# Fitting an antibody to a Thoeris anti-defense protein

How can a binder cover oily side chains while accommodating the charges beside them? The site on this target, a Thoeris anti-defense 2-like domain-containing protein from Bacilli, posed that problem: its strands carried leucine, isoleucine and tryptophan, while neighbouring loops carried lysine, arginine and glutamate.

Target sequence: MNIREAIDIALPKGKAITRKEWQKEERMLWIIPTNTSACMILLSNREPVERKLLLGWQPTAEDLQADDWVTY

Starting antibody Fv: VH: QVQLVQSGAEVKETGESLNISCKVSGNSSTDYYISWVRQMPGNGLEWMGRIYLGNFKINYRPSFQGHVTISADKSTSTAYLQWRSLKASDTAMYYCARSDGSEDPRYINTYDLDIWGQGTMVTVSS VL: EIVMTQSPLTLPVTPGAPASISCRSSQSVLNPVGLHLLDWYLQKPGQSPQLLIYLGFMRLSGVPDRFSGSGSGTDFTLKISRVEAEDVGVYYCMQSVTGNDFGQGTRLEIK

Co-folded model of the target and the binder:
């Protein structure tokens, strides 16, 4: 699905979205959409373990155009 | 790889002092917390407090404040849990755990306990 | 301080069957930025606790996908789709929005 469709599902539930591409390469990245001042939160898996949640995820144009978004 | 190694089991009497340790190895920075968790015999887990290794700021569960002292030594990457005067009710397993967190305002602190020590059994007889 | 109440306290399960553990908090575990600060831990017999699920639903790396977390606000559930012998132990929920508070634990047993 595209990013808008994924956000429409995940945002009301307070859950995450990710790209299938990210999961294949062990990049282990998720995005938690919010309507708060945190905006879009970047979640990396606990590998490497010291920084898991980052405020202010900045999508690339490719990320916005991608069709491989899924909810988590 | 990060590991937390705790000091060995202790058998003590009421009124004695005690200092148990938790050594952190393999962590690339001091930008993390160490929490202490008590498990009394046959009971569940109870968070006691945590210390930030970057500046040694401590947060206690209020019921433990004044009863134990949490401290750390940055040069040895070791956290400590101390009693001045043990009570029989202090008999328990004590775990240390790395608590996720940072003082960098770009990060959100969740305080998940992602890596645990092996535990230190403390037995206090009256 | 938030009271975390788990049910059931003891859960006997036939091997291969599903399991479901409930955790209810006395206050919301939602933080100001919209995250549920709710963890699930497993303590296997004779071992230290280990983190399984964080943010109510996120599996820690290396945790099998038969484990899933769900819920919001004050009501959370841990599910195991097919229980295996290695899943035996005591499961704890924990909130971290204000201090840290564990549930009383749920002992999973093979019957």

Every structure here, and every gain, loss or lack of change, was computed rather than measured. Residues are numbered sequentially along each chain, not by an antibody convention. Each step was made on the current lead, initially the starting Fv, and compared with it.

## Step 1: Heavy-chain 100 and light-chain 33

Changing heavy-chain aspartate 100 to proline and light-chain valine 33 to tyrosine was predicted to strengthen binding. In CDR-H3, a salt bridge to target Lys52 gave way to proline packing against that lysine. In CDR-L1, valine had touched target Ala38 and made a backbone hydrogen bond to Thr36; tyrosine lay against Ala38 and reached Leu55. Added nonpolar contact may have helped, though neither substitution could be credited alone. Both entered the current lead.

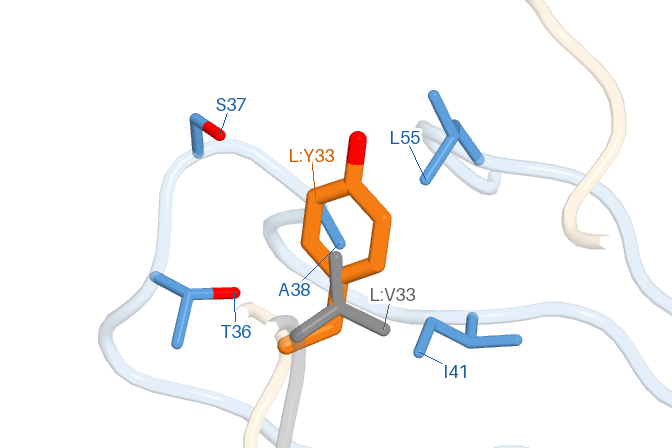
Light-chain valine 33 (gray) to tyrosine (orange), with target Thr36, Ala38, Ile41 and Leu55 (blue). The close-ups each come from a single predicted structure, whose polar contacts are dashed; the text counts only contacts that most of the models share.

## Step 2: Heavy-chain 104

Heavy-chain aspartate 104 to glutamate left predicted binding essentially unchanged. Neither acid made steady contact with the target from this CDR-H3 position, so the extra methylene apparently offered nothing. Aspartate stayed.

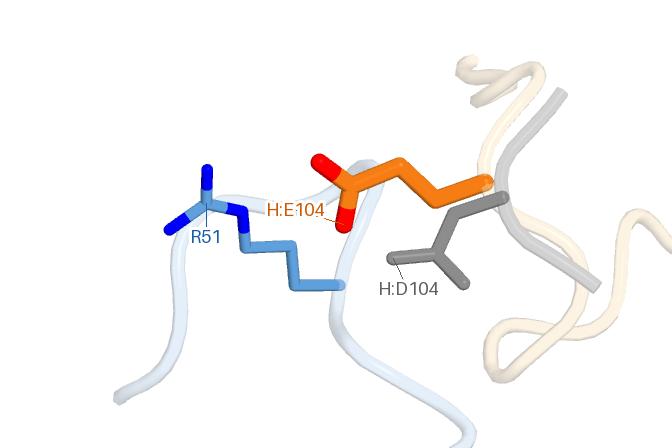
Heavy-chain aspartate 104 to glutamate, with target Arg51.

## Step 3: Light-chain 57

Light-chain phenylalanine 57 to glutamine was expected to hurt. The CDR-L2 ring had rested against target Lys15, Ala16 and Tyr72. Glutamine kept Lys15 and hydrogen-bonded to the backbone of target Gly14, but gave up Ala16 and Tyr72. The polar bond probably could not repay the lost packing, and phenylalanine was retained.

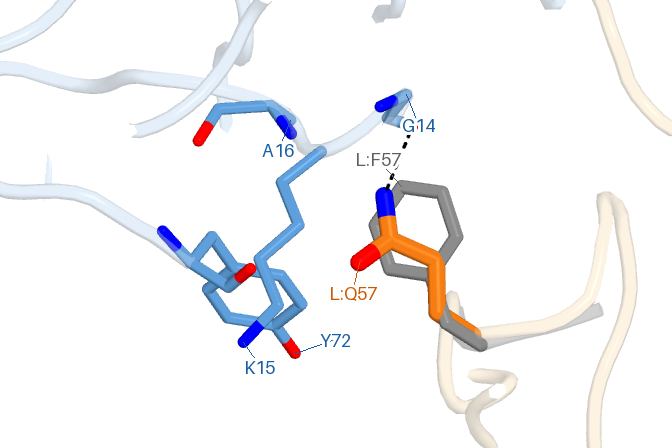
Light-chain phenylalanine 57 to glutamine, with target Gly14, Lys15, Ala16 and Tyr72.

## Step 4: Heavy-chain 110

Heavy-chain threonine 110 to isoleucine brought a predicted gain. Both CDR-H3 residues packed against target Leu53, but isoleucine replaced a hydroxyl with hydrocarbon, plausibly a better match for leucine. Elsewhere, heavy-chain Asp112 gained a salt bridge to target Lys52, and heavy-chain Asp31 settled against target Glu50 despite their like charges. This variant became the current lead.

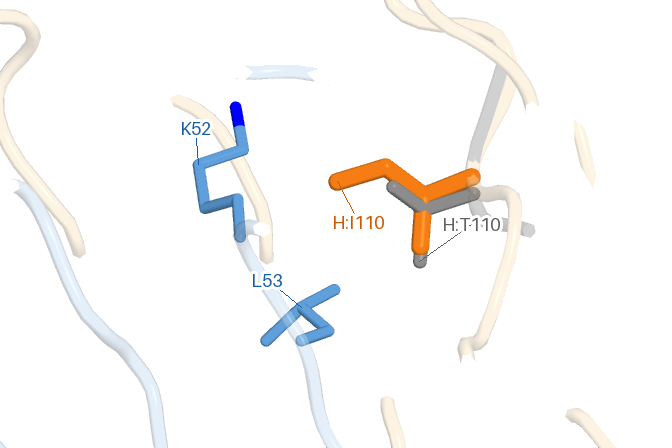
Heavy-chain threonine 110 to isoleucine, with target Lys52 and Leu53.

## Step 5: Heavy-chain 110

Heavy-chain isoleucine 110 to serine was predicted to weaken binding. Serine only grazed target Leu53, and light-chain framework Tyr54 lost its packing on target Lys52. Serine, threonine and isoleucine together suggested that this position rewarded nonpolar bulk. Isoleucine remained.

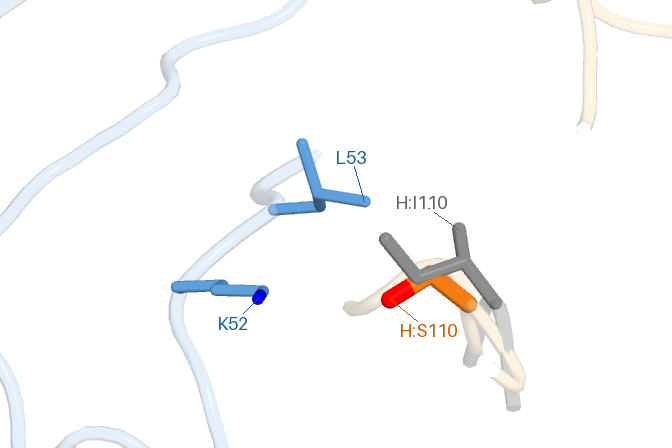
Heavy-chain isoleucine 110 to serine, with target Lys52 and Leu53.

## Step 6: Light-chain 57

With light-chain phenylalanine 57 to asparagine, the predicted loss was large. The variant could not be placed reliably on the target, so its contacts were unknown. Like glutamine, this shorter amide presumably could not replace the ring's cover of target Lys15, Ala16 and Tyr72. It was discarded.

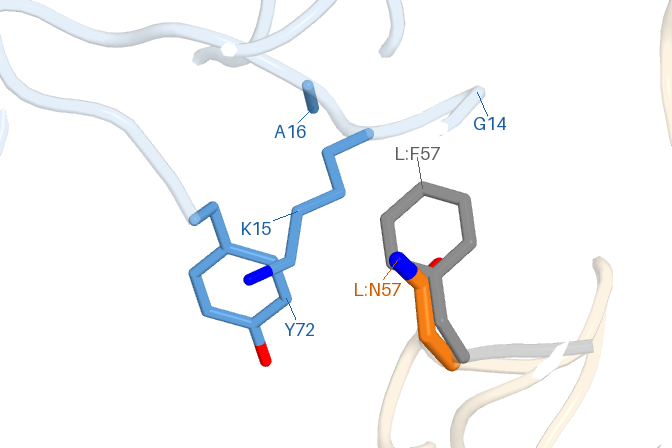
Light-chain phenylalanine 57 to asparagine, with target Gly14, Lys15, Ala16 and Tyr72.

## Step 7: Light-chain 32 and 33

Light-chain proline 32 to serine, paired with light-chain tyrosine 33 to valine, was predicted to destabilize the complex. Position 32 in CDR-L1 merely brushed target Thr36 either way. Tyr33 in the current lead and its replacement both made a backbone hydrogen bond to Thr36 and touched target Ala38, but valine met Ile41 instead of Leu55. Shorter reach or the loss of proline's rigidity could have been responsible. Neither substitution was kept.

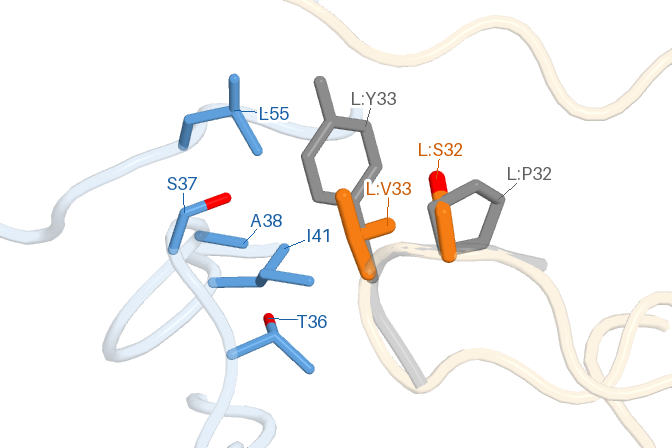
Light-chain tyrosine 33 to valine and proline 32 to serine, with target Thr36, Ala38, Ile41 and Leu55.

## Step 8: Heavy-chain 112

Heavy-chain aspartate 112 to glycine was predicted to diminish binding sharply. The salt bridge from CDR-H3 to target Lys52 vanished, as did light-chain Tyr54's packing on that lysine. The carboxylate may have both offset the lysine's charge and positioned it, though glycine could also have loosened the loop. Aspartate was kept.

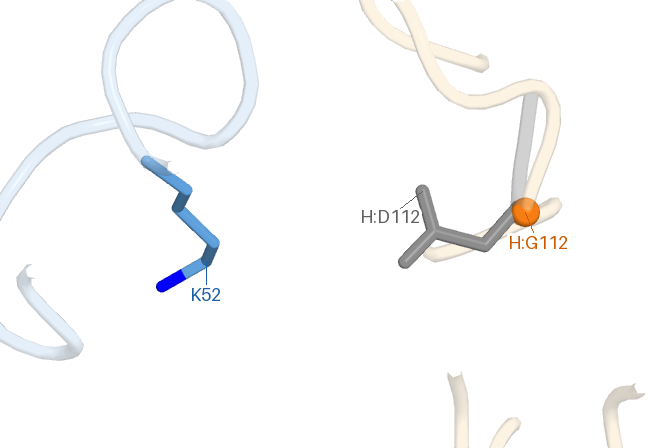
Heavy-chain aspartate 112 to glycine, with target Lys52.

## Step 9: Light-chain 55 and 59

Combining light-chain leucine 55 to tyrosine with light-chain arginine 59 to phenylalanine gave a large predicted loss. In CDR-L2, leucine had lightly touched target Ile32, Leu43 and Leu53, whereas tyrosine found no steady partner. Phenylalanine packed on target Tyr72, removing arginine's like-charge approach to target Arg27 but losing its backbone hydrogen bond to Tyr72. Heavy-chain Asp112 also lost its salt bridge. These losses seemingly outweighed any charge relief, and the pair was dropped without either being singled out.

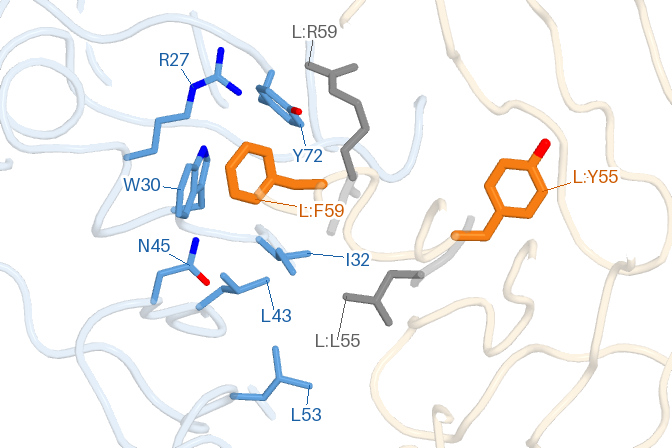
Light-chain arginine 59 to phenylalanine and leucine 55 to tyrosine, with target Arg27, Ile32, Leu43, Leu53 and Tyr72.

## Step 10: Heavy-chain 29 and light-chain 55

Heavy-chain serine 29 to tyrosine with light-chain leucine 55 to serine was expected to hurt badly. Ser29 in CDR-H1 had skimmed target Glu50, and the leucine had bordered target Ile32, Leu43 and Leu53. No dependable binding arrangement emerged, so these faint original contacts explained little. The current lead stood.

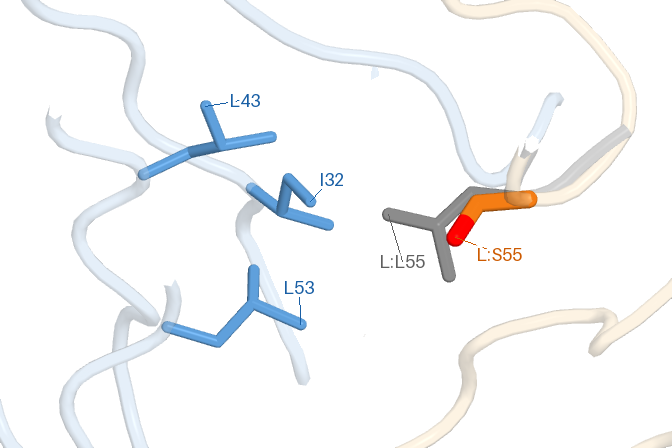
Light-chain leucine 55 to serine, with the variant overlaid on the earlier pose beside target Ile32, Leu43 and Leu53.

## Step 11: Heavy-chain 105

Heavy-chain proline 105 to lysine was predicted to be about neutral. Both CDR-H3 residues made only glancing contact with target Leu55, which may explain the tolerance. Heavy-chain Ser102 gained packing on target Glu50 without evident benefit, and proline stayed.

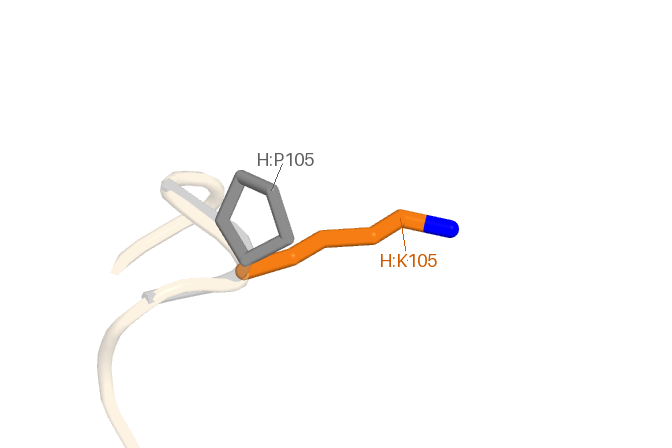
Heavy-chain proline 105 to lysine, with no target residue near enough to draw.

## Step 12: Light-chain 35 and 57

Light-chain leucine 35 to phenylalanine, together with light-chain phenylalanine 57 to tryptophan, was predicted to destabilize the complex severely. Leu35 in CDR-L1 had nestled against target Ile32 and Ile41, and Phe57 against target Lys15, Ala16 and Tyr72. The variant's placement was too uncertain to reveal new contacts. Either enlargement might have overfilled its space, and both were rejected.

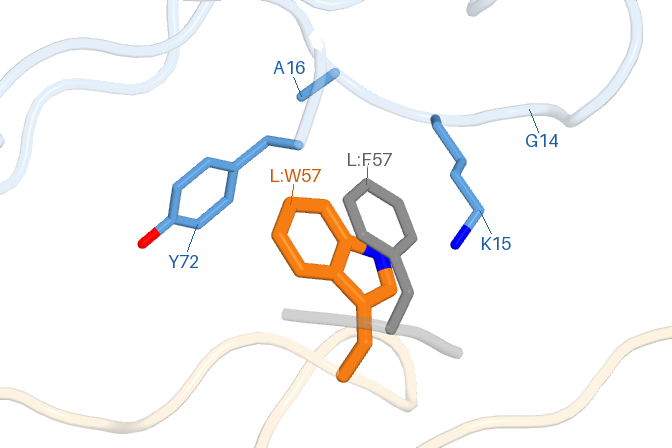
Light-chain phenylalanine 57 to tryptophan, with target Gly14, Lys15, Ala16 and Tyr72.

## Step 13: Heavy-chain 98 and light-chain 58

A predicted loss followed heavy-chain arginine 98 to tyrosine plus light-chain methionine 58 to tryptophan. Position 98 in CDR-H3 traded a faint touch on target Val49 for one on Glu50. In CDR-L2, tryptophan kept methionine's contacts with target Trp30, Leu43 and Tyr72 and added Ala16. The binder shifted, however: heavy-chain Asp112 and Asp114 formed salt bridges to target Arg51, while heavy-chain Pro100 left target Val49. The new contacts apparently did not compensate for the displacement, and the pair was set aside.

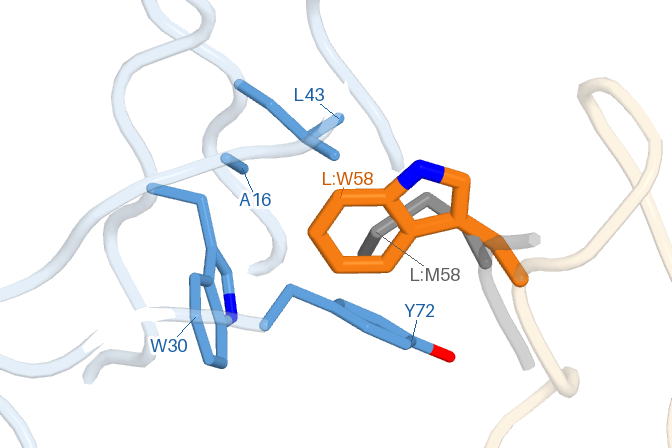
Light-chain methionine 58 to tryptophan, with target Ala16, Trp30, Leu43 and Tyr72.

## Step 14: Heavy-chain 56

Heavy-chain phenylalanine 56 to serine made no appreciable difference to predicted binding. This CDR-H2 position had no lasting target contact before or after, so removing the ring probably cost no interface packing. The current lead was unchanged.

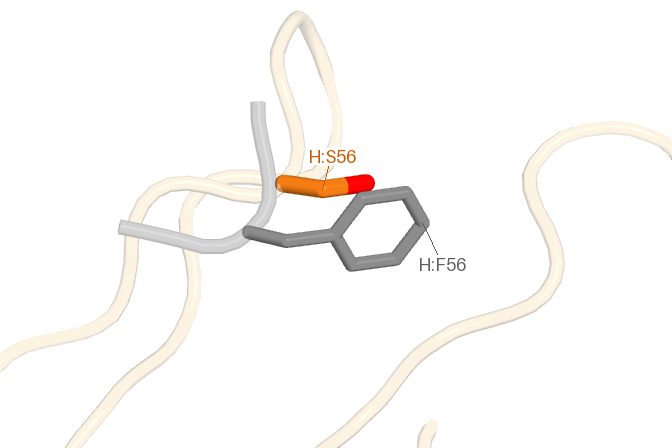
Heavy-chain phenylalanine 56 to serine, with no target residue within drawing range.

## Step 15: Heavy-chain 102 and 106

Heavy-chain serine 102 to arginine and heavy-chain arginine 106 to isoleucine were together predicted to weaken binding greatly. Position 102 lost its light touch on target Glu50, and position 106 its backbone-to-backbone hydrogen bond with target Leu55. Heavy-chain Asp31 and Pro100 also left Glu50. New packing, including heavy-chain Ile110 on target Lys52, suggested that CDR-H3 had settled differently. Neither substitution was carried forward.

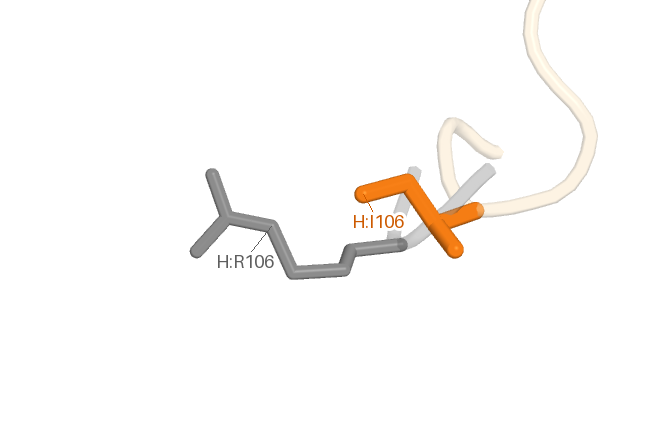
Heavy-chain arginine 106 to isoleucine, with the old binder overlaid on the new pose and no target residue near enough to draw.

## Step 16: Heavy-chain 106

On its own, heavy-chain arginine 106 to glycine was predicted to diminish binding steeply. The backbone bond to target Leu55 again disappeared, along with the same Glu50 contacts, while light-chain Tyr54 and Arg59 gained hydrogen bonds to target Asn45. Flexible glycine and branched isoleucine both favor different backbone shapes from arginine, so arginine may have supported the loop shape needed for strand pairing. It was retained.

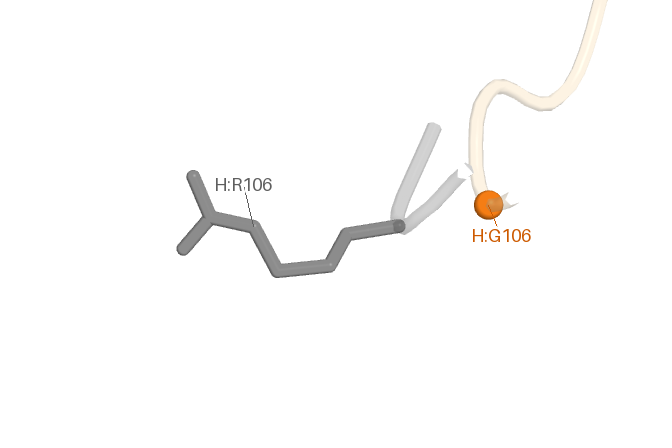
Heavy-chain arginine 106 to glycine, with the old binder overlaid on the new pose and no target residue close enough to show.

## What the target wanted from a binder

The best design came from step 4 and carried heavy-chain Pro100, heavy-chain Ile110 and light-chain Tyr33. It was predicted to bind far more strongly than the starting Fv, with moderate confidence in the modelled interface.

Final Fv: VH: QVQLVQSGAEVKETGESLNISCKVSGNSSTDYYISWVRQMPGNGLEWMGRIYLGNFKINYRPSFQGHVTISADKSTSTAYLQWRSLKASDTAMYYCARSPGSEDPRYINIYDLDIWGQGTMVTVSS VL: EIVMTQSPLTLPVTPGAPASISCRSSQSVLNPYGLHLLDWYLQKPGQSPQLLIYLGFMRLSGVPDRFSGSGSGTDFTLKISRVEAEDVGVYYCMQSVTGNDFGQGTRLEIK

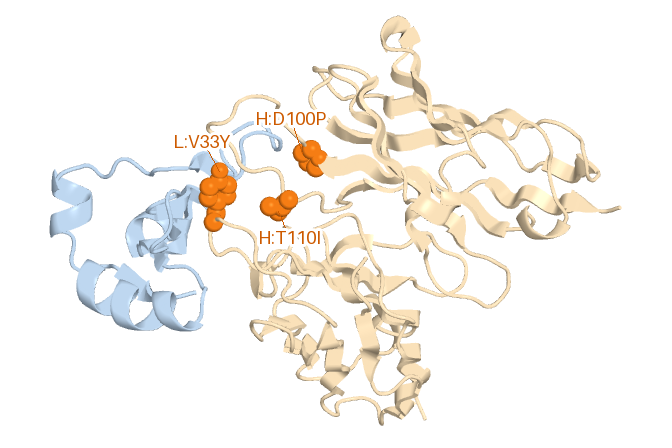
The whole final complex, with the target pale blue, the binder pale orange and side chains differing from the start as orange spheres.

The predictions favored a CDR-H3 that paired its backbone with the target strand, through heavy-chain Arg106 at target Leu55 and the untested heavy-chain Ile108 at target Leu53. They also favored nonpolar bulk at heavy-chain 110 against Leu53 and an acid at heavy-chain 112 facing target Lys52.

On the light chain, they favored phenylalanine at 57 over target Lys15, Ala16 and Tyr72. Light-chain Tyr33, Leu35 and Met58 supplied further hydrophobic cover and light-chain Arg59 a backbone hydrogen bond, although these, like heavy-chain Pro100, were tested only in pairs.

The predictions argued against polar amides at light-chain 57, serine at heavy-chain 110 and glycine at heavy-chain 106 or 112. Paired substitutions that put larger rings in CDR-L2 also fared poorly, while those tried at heavy-chain 56, 104 and 105 changed little.